# Notebook: redesigning a two-helix face against GDP-mannose pyrophosphatase

An exposed tryptophan on a β-strand is the most distinctive feature of this site on bacterial GDP-mannose pyrophosphatase. It offers a broad aromatic surface, yet charged residues surround it, so a binder has to satisfy greasy and charged neighbors together. Every structure and every binding outcome below was computed by a model, and none was measured in an experiment.

Target, GDP-mannose pyrophosphatase: MTRKPDITTLDSREVYSNRWMRVREDRVLRADGSSGIYGVVEKPDFVVVVPVEGDCVHLVEQFRYPSQARFWEFPQGAWEQAPDTAPAEVARAELREETGLEAAELVHAGSLLLAPGYSTQSYHVFLARGLIRGEAQLEREEQDLVTARFKLAEVEERVRDGRIRDATTVAALGLLRLRGLL

Starting minibinder: MTERDKRRLRRAFFQFHRAYEMYLESDDDSELNLEDAAKEFAAVSKKLSKKDPEGFAELMAELIAAV

Co-folded model of the target and the binder:
């Protein structure tokens, strides 16, 4: 027996788009018969990679334009040009491109919703082990991206005191802890 | 220098400068991160200064002025 959706789409209109996202406004019908509108941001799913080396993890620092500041985060990203790429393949590419590291092992730790109240985005969380620093690191650089290695305890302290505020980073850390992978 | 060369030097410089700022903040593991960044910057600098001494000096002056 299949439950009907709590809210059904009557029609949908694109109100904005660029090469990274599409925004639509839907007319909706609720189960009580009332109607309304719902704004939805469409973006490709992305990956978050937690690169582990002994008791350390690798983070990247980058400028987040909407927040107008630099933040330390686990490596993360999407392949907007090839959105159907398998998440593990994206994870290896993002790790390599942002940190110059290759991983002998990737463990898929789960998938999380980014902001389900208004966005279609999910993200896959990967643990990366067996890290190898390669010569490719010398050739692939985003201009303002910085990478560094931190003790896991230092990362946790920075989360506790608010120096690390990227919600995706905190959620990835928490998921790995809860699953016993860290 | 090619555009690829310039990107490599800019990134290595920025990585080193940021690692030094973190070292001054006395964070755990800051010395190891600084050593890694310094080695990379030195290696890139050595290669590019030999390949194109004038281009290297010009870009380095620009980078130093920007920080």
């Amino acid at each position: 027996m299949t439950r009907k959706p709590d809210i059904t789409t009557l029609d949908s209109r694109e109100v904005y788009s660029n090469r990274w996202m599409r925004v639509r406004e839907d007319r909706v019908l609720r189960a009580d018969g009332s109607s309304g509108i719902y704004g939805v941001v469409e973006k490709p799913d992305f990956v978050v990679v937690v690169p582990v080396e002994g008791d350390c993890v690798h983070l990247v620092e980058q400028f987040r334009y909407p927040s107008q500041a630099r933040f330390w985060e686990f490596p993360q990203g999407a392949w907007e040009q090839a959105p159907d790429t398998a998440p593990a393949e994206v994870a290896r590419a993002e790790l390599r491109e942002e940190t110059g590291l290759e991983a002998a092992e990737l463990v898929h730790a789960g998938s999380l919703l980014l902001a389900p109240g208004y966005s279609t985005q999910s993200y896959h969380v990967f643990l990366a082990r067996g890290l190898i620093r390669g010569e490719a690191q010398l050739e692939r650089e985003e201009q303002d991206l910085v990478t560094a290695r931190f003790k896991l305890a230092e990362v946790e302290e920075r989360v506790r005191d608010g120096r690390i505020r990227d919600a995706t980073t905190v959620a990835a850390l928490g998921l790995l802890r809860l699953r016993g992978l860290l | 220098m090619t555009e690829r060369d310039k990107r490599r030097l800019r990134r290595a410089f920025f990585q080193f400068h940021r690692a030094y700022e973190m070292y001054l903040e006395s964070d755990d593991d800051s010395e190891l991160n600084l050593e890694d960044a310094a080695k990379e910057f030195a290696a890139v600098s050595k290669k590019l200064s030999k390949k194109d001494p004038e281009g290297f000096a010009e870009l380095m002056a620009e980078l130093i002025a920007a920080v």

The tryptophan is W72. Near it runs the target strand V146 to F150, with E61 and E154 as acidic neighbors and R70, R149 and R158 as basic ones. The binder meets this surface with helix 1, a loop rich in aspartate, and helix 2. Each mutant below was built on the best design so far and compared with it.

## F14Y/N33H

This mutant changed F14 on helix 1 to tyrosine and N33 on helix 2 to histidine. It was predicted to weaken binding, so the starting design stayed in place. F14 had rested against target D144. N33 had touched A148, and its side chain had hydrogen-bonded to the backbone of R149. The model found no reliable placement for the mutant, so its new contacts could not be read, and the loss could not be assigned to either mutation.

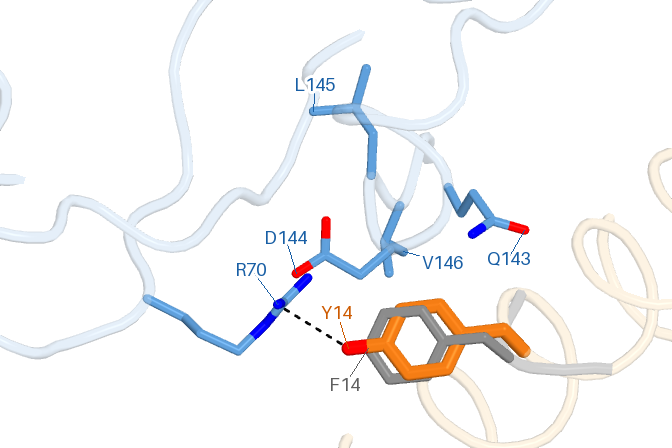
Close-up of F14Y, with the old side chain in gray, the new one in orange and target residues R70, Q143, D144, L145 and V146 in blue. Only one of the repeated predictions is pictured each time, with dashes for its possible hydrogen bonds; the text follows the consensus of the predictions, so the two can differ.

## L32Y/D36V

Two helix 2 positions changed here: L32 to tyrosine and D36 to valine. The mutant was predicted to strengthen binding by a large margin and became the best design so far. Y32 kept the contact with target R149 that L32 had made. D36 had only grazed R149, whereas V36 lay against R133. Binder D29 also gained a salt bridge with R149, while R11 lost its hydrogen bond to the backbone of L145. An aromatic ring often sits well against an arginine, which may have helped, but the two mutations were not separated.

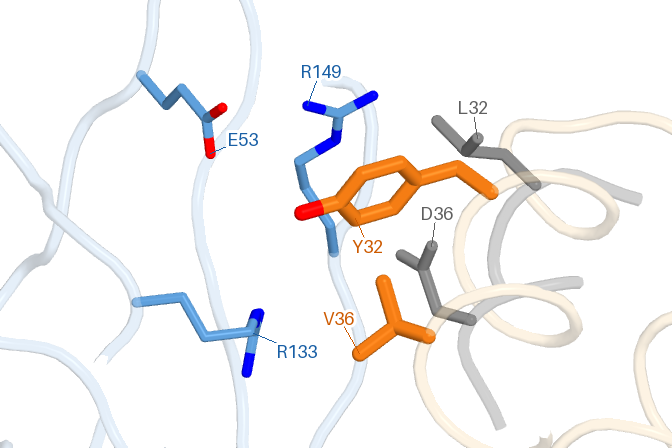
Close-up of L32Y and D36V with target residues E53, R133 and R149.

## R7L

Here R7, near the start of helix 1, became leucine. Predicted binding was about the same, and the mutation was not carried forward. R7 had made only slight contact with target Q143, and L7 made equally slight contact with R140 and E141. With so little touching before or after, a small effect is unsurprising.

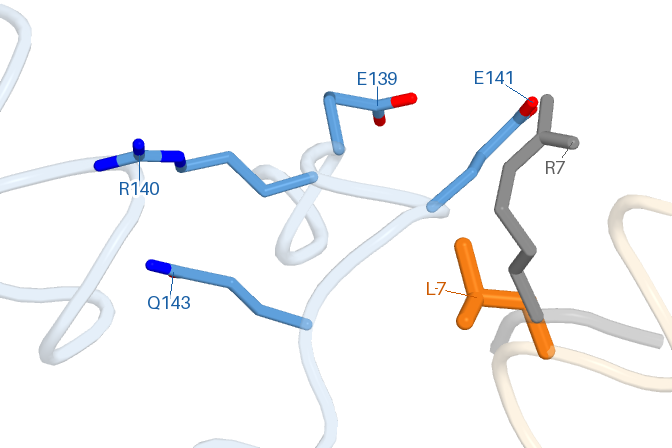
Close-up of R7L with target residues E139, R140, E141 and Q143.

## D27E

This mutant replaced D27, in the loop between the helices, with glutamate. It was predicted to strengthen binding and became the best design so far. D27 had held no steady contact in that design, while E27 formed a salt bridge with target R158. Glutamate keeps the negative charge on a longer side chain, which probably helped it reach the arginine. The gain came even though binder R4 lost a salt bridge with E139.

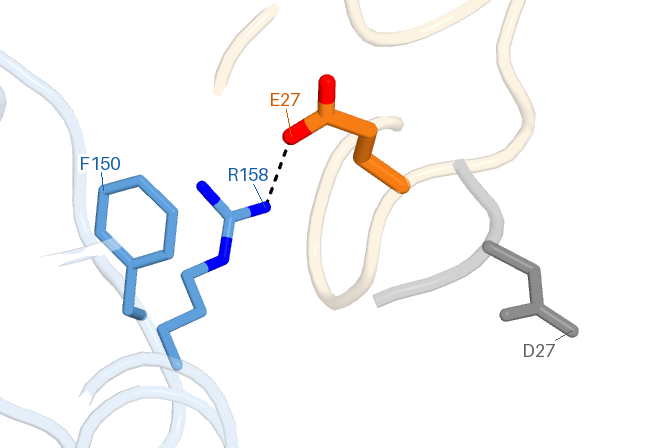
Close-up of D27E with target residues F150 and R158, the old binder laid onto the new pose.

## D28G

The next loop residue, D28, was changed to glycine. This mutation, too, was predicted to strengthen binding, and it was carried forward. D28 had pressed against target E154, another acid. G28 has no side chain, and its backbone hydrogen-bonded to E154 instead. Removing one of two neighboring negative charges probably eased repulsion. Elsewhere, R7 gained a salt bridge with E141, M22 reached A148, and the backbones of D29 and R149 became hydrogen-bonded. The salt bridge from E27 to R158 disappeared, so the predicted gain did not depend on keeping it.

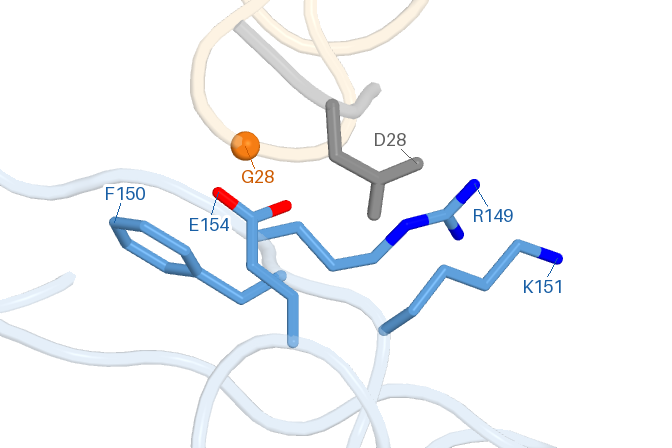
Close-up of D28G with target residues R149, F150, K151 and E154.

## N33H

This mutant carried N33H alone, on helix 2. It was predicted to weaken binding severely, and N33 was kept. The asparagine had touched target A148 and R149, with its side chain hydrogen-bonded to the backbone of R149. The model could not place the histidine version dependably. Histidine is polar too, but larger, and it may not have fitted where asparagine did.

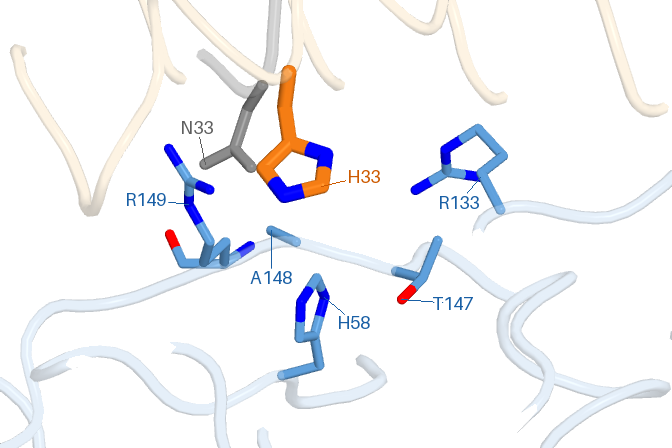
Close-up of N33H with target residues H58, R133, T147, A148 and R149.

## D29E/N33H

The loop residue D29 became glutamate while N33 again became histidine. Predicted binding was far weaker, and neither mutation was kept. D29 had been tied to target R149 by a salt bridge and by a hydrogen bond between the two backbones, and N33 had contacted A148 and R149. No trustworthy arrangement emerged for the mutant. Since N33H alone had already been predicted to be very costly, this result says little about D29E itself.

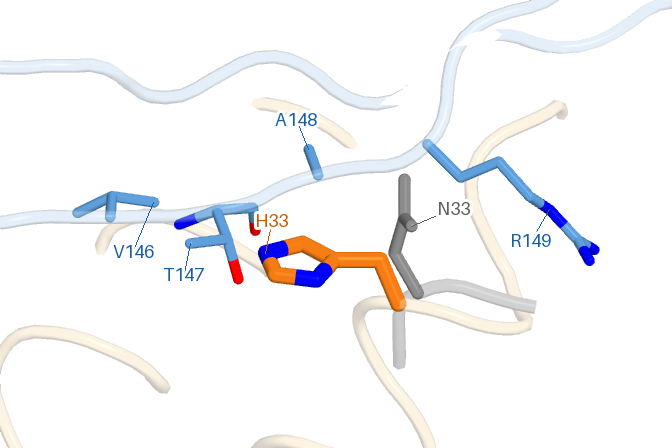
Close-up of N33H, from the mutant that also carried D29E, with target residues V146, T147, A148 and R149.

## R7N

R7 on helix 1 was changed to asparagine. The model predicted no real change in binding, and the arginine stayed. R7 had by now formed a salt bridge with target E141, while N7 made no lasting contact. That salt bridge therefore seemed to add little, perhaps because charged groups at a surface are already comfortable in water.

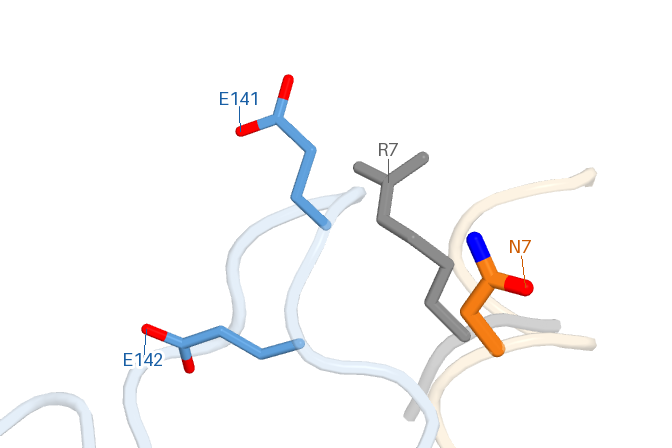
Close-up of R7N with target residues E141 and E142.

## R8K

This mutant exchanged R8, also on helix 1, for lysine. Predicted binding held level, and R8 was retained. R8 had touched target L138 in the starting design but had no steady contact in the best design so far, and K8 had none either. The mutation also preserved the positive charge, so little was likely to change.

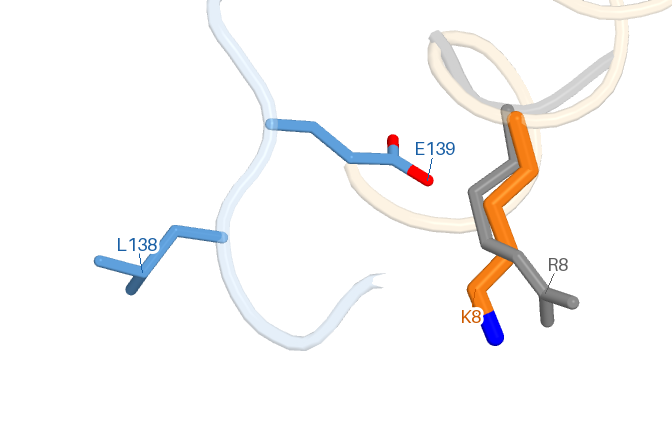
Close-up of R8K with target residues L138 and E139.

## F14Y

F14Y was made alone, turning the helix 1 phenylalanine into tyrosine. It was predicted to leave binding about the same, and F14 stayed. F14 had lain against target R70, D144 and V146, and Y14 kept no steady contact with any of them. The contacts do not explain why losing them cost nothing. Set beside the severe predicted loss for N33H alone, this result suggests that histidine 33 did most of the damage in the F14Y/N33H mutant, although the background had changed since then.

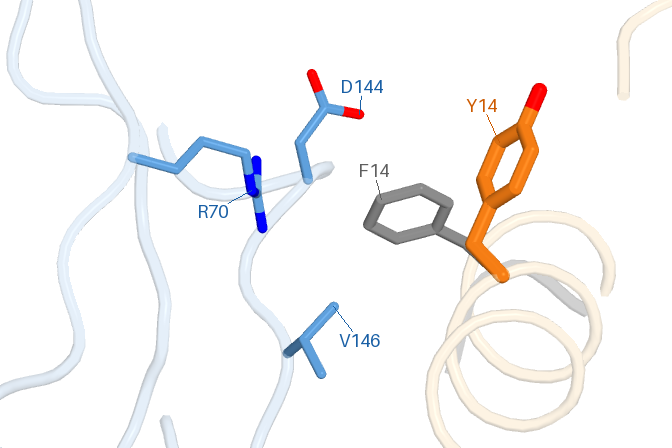
Close-up of F14Y with target residues R70, D144 and V146.

## R7L/E27N

On helix 1, R7 became leucine, and in the loop, E27 became asparagine. The pair was predicted to weaken binding and was not adopted. L7 gave up the salt bridge with target E141 and rested on Q143. E27 had only brushed E154 and R158, whereas N27 formed a hydrogen bond to R158. Changes at R7 alone had been predicted to be neutral, which points toward E27N. Losing a negative charge near R158 may have hurt despite the new hydrogen bond, but E27N was never tested alone.

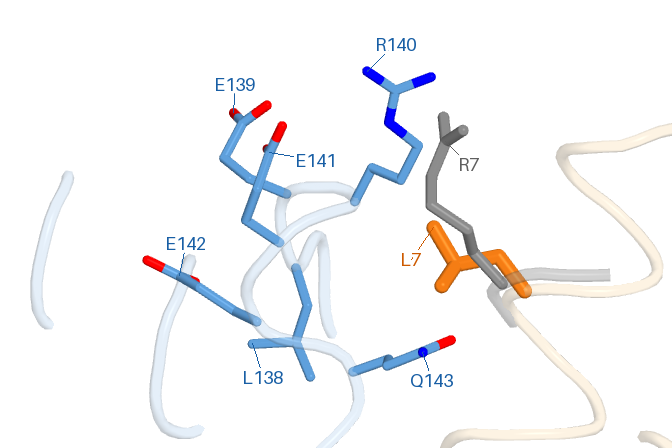
Close-up of R7L, from the mutant that also carried E27N, with target residues L138, E139, R140, E141, E142 and Q143.

## M22H/D29E

This mutant changed M22, at the end of helix 1, to histidine and D29 in the loop to glutamate. Binding was predicted to be much weaker, and both original residues stayed. M22 had covered target W72, A148 and F150, and D29 had held R149 through its salt bridge and backbone. The model gave no dependable placement afterward. Histidine is more polar than methionine and probably suits that nonpolar patch less well, but the shares of the two mutations remain unknown.

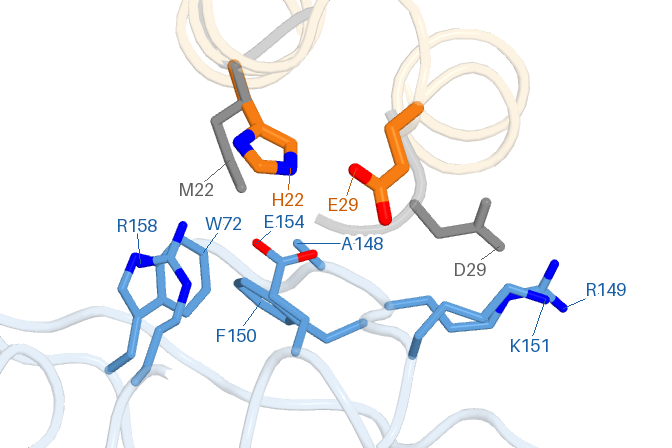
Close-up of D29E and M22H with target residues W72, A148, R149, F150, K151, E154 and R158, the mutant laid onto the earlier design's pose.

## G28V/Y32N

Loop residue G28 became valine, and Y32 on helix 2 became asparagine. The mutant was predicted to bind far more weakly and was set aside. V28 pressed against target E154 in place of the backbone hydrogen bond from G28. N32 only skimmed R149, where Y32 had packed. D29 lost its backbone hydrogen bond and its packing with R149, and N33 lost its packing there too. E27 regained a salt bridge with R158, which did not make up for the rest. Asparagine lacks tyrosine's aromatic surface, a likely part of the loss, though the effect of valine cannot be separated from it.

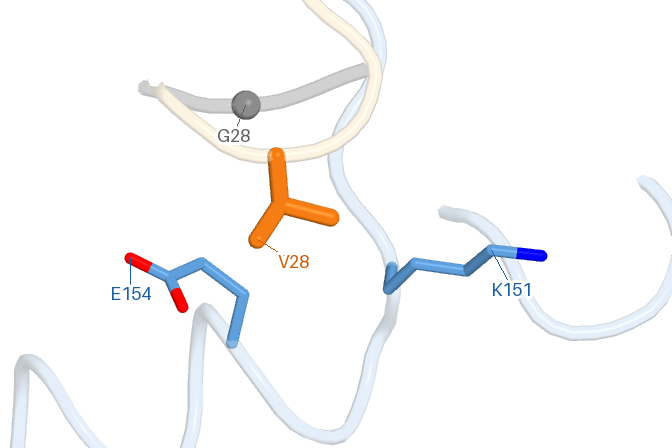
Close-up of G28V with target residues K151 and E154, the old binder laid onto the new pose.

## R18F

Here R18, in the middle of helix 1, became phenylalanine. The mutant was predicted to weaken binding, so R18 remained. The arginine had paired with target E61 in a salt bridge and rested on V146. F18 touched E61, W72 and V146, and E27 again bridged to R158. Despite the added contact, E61 had lost its positively charged partner, which probably mattered more.

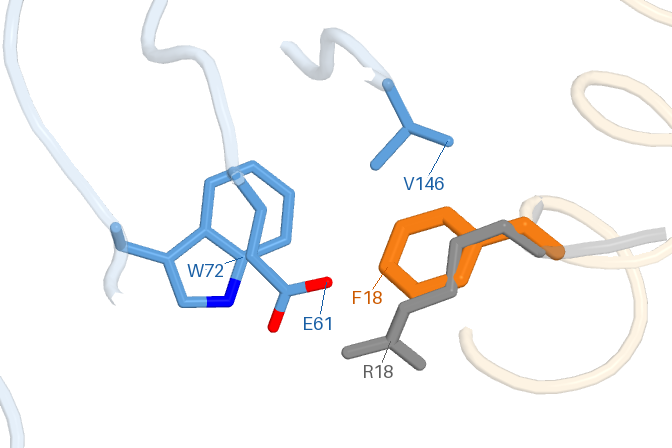
Close-up of R18F with target residues E61, W72 and V146.

## R11N

R11 on helix 1 was changed to asparagine. Predicted binding was essentially unchanged, and R11 was kept. The arginine had made only faint contact with target R140 and L145, while the side chain of N11 hydrogen-bonded to the backbone of R140. The contacts do not show why this new bond brought no predicted benefit.

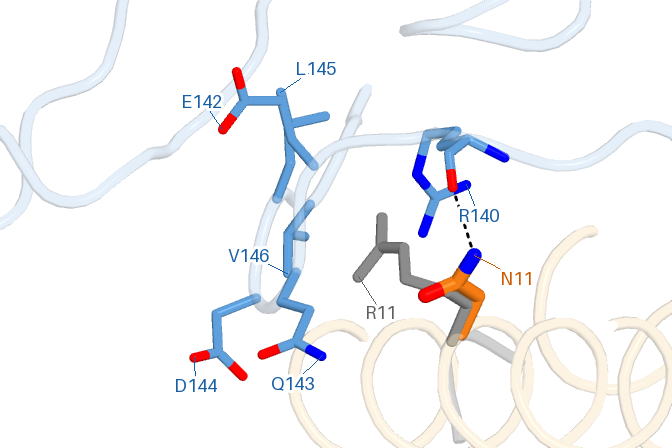
Close-up of R11N with target residues R140, E142, Q143, D144, L145 and V146.

## N33L

N33 on helix 2 was changed to leucine. This was predicted to weaken binding drastically, and the asparagine stayed. N33 had touched target A148 and R149 and hydrogen-bonded through its side chain to the backbone of R149. Again the model offered no reliable placement. Leucine cannot form that side-chain hydrogen bond, which probably accounts for part of the loss.

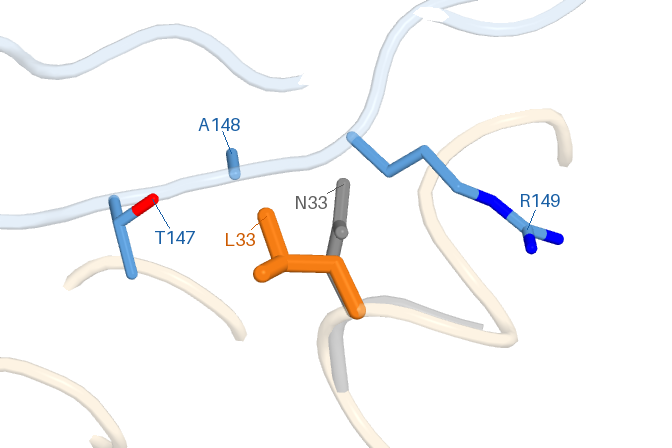
Close-up of N33L with target residues T147, A148 and R149, the mutant laid onto the earlier design's pose.

## The overall best design

The overall best was the starting design with D27E, D28G, L32Y and D36V, predicted to bind far more strongly than the start.

Final minibinder: MTERDKRRLRRAFFQFHRAYEMYLESEGDSEYNLEVAAKEFAAVSKKLSKKDPEGFAELMAELIAAV

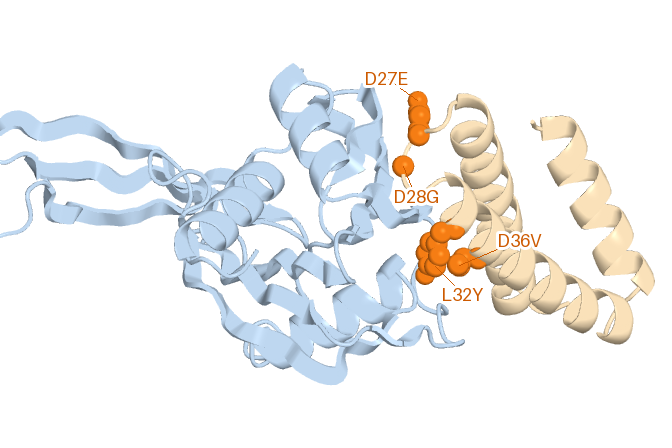
The whole final complex, with the target in pale blue, the binder in pale orange and the side chains that differ from the start as orange spheres.

## What this target wants from a binder

The predictions favor a binder centered on the target strand from V146 to F150. The clearest demand is at binder position 33: a small polar asparagine that touches A148 and R149 and hydrogen-bonds to the backbone of R149. Histidine and leucine were each predicted to be very costly there.

At position 18, the predictions favor a positive charge to pair with E61, and an aromatic replacement was not an adequate substitute. At position 28, glycine was favored over aspartate beside the acidic E154. Valine looks risky, but it was tried only alongside Y32N.

Tyrosine at 32, against R149, and valine at 36, against R133, arrived together with a large predicted gain, so their separate worth is unknown. The poor prediction for G28V/Y32N fits a useful role for the tyrosine without proving it. At position 27, a glutamate near R158 was favored over aspartate, and probably over asparagine, even though its salt bridge came and went.

Keeping methionine at 22, over W72, A148 and F150, and aspartate at 29, beside R149, is the cautious choice. Their replacements appeared only in mutants that fared badly, never alone. Positions 7, 8, 11 and 14 tolerated the single changes tried, with little predicted effect. They offer room for adjustment, but a new contact there should not be assumed to improve binding.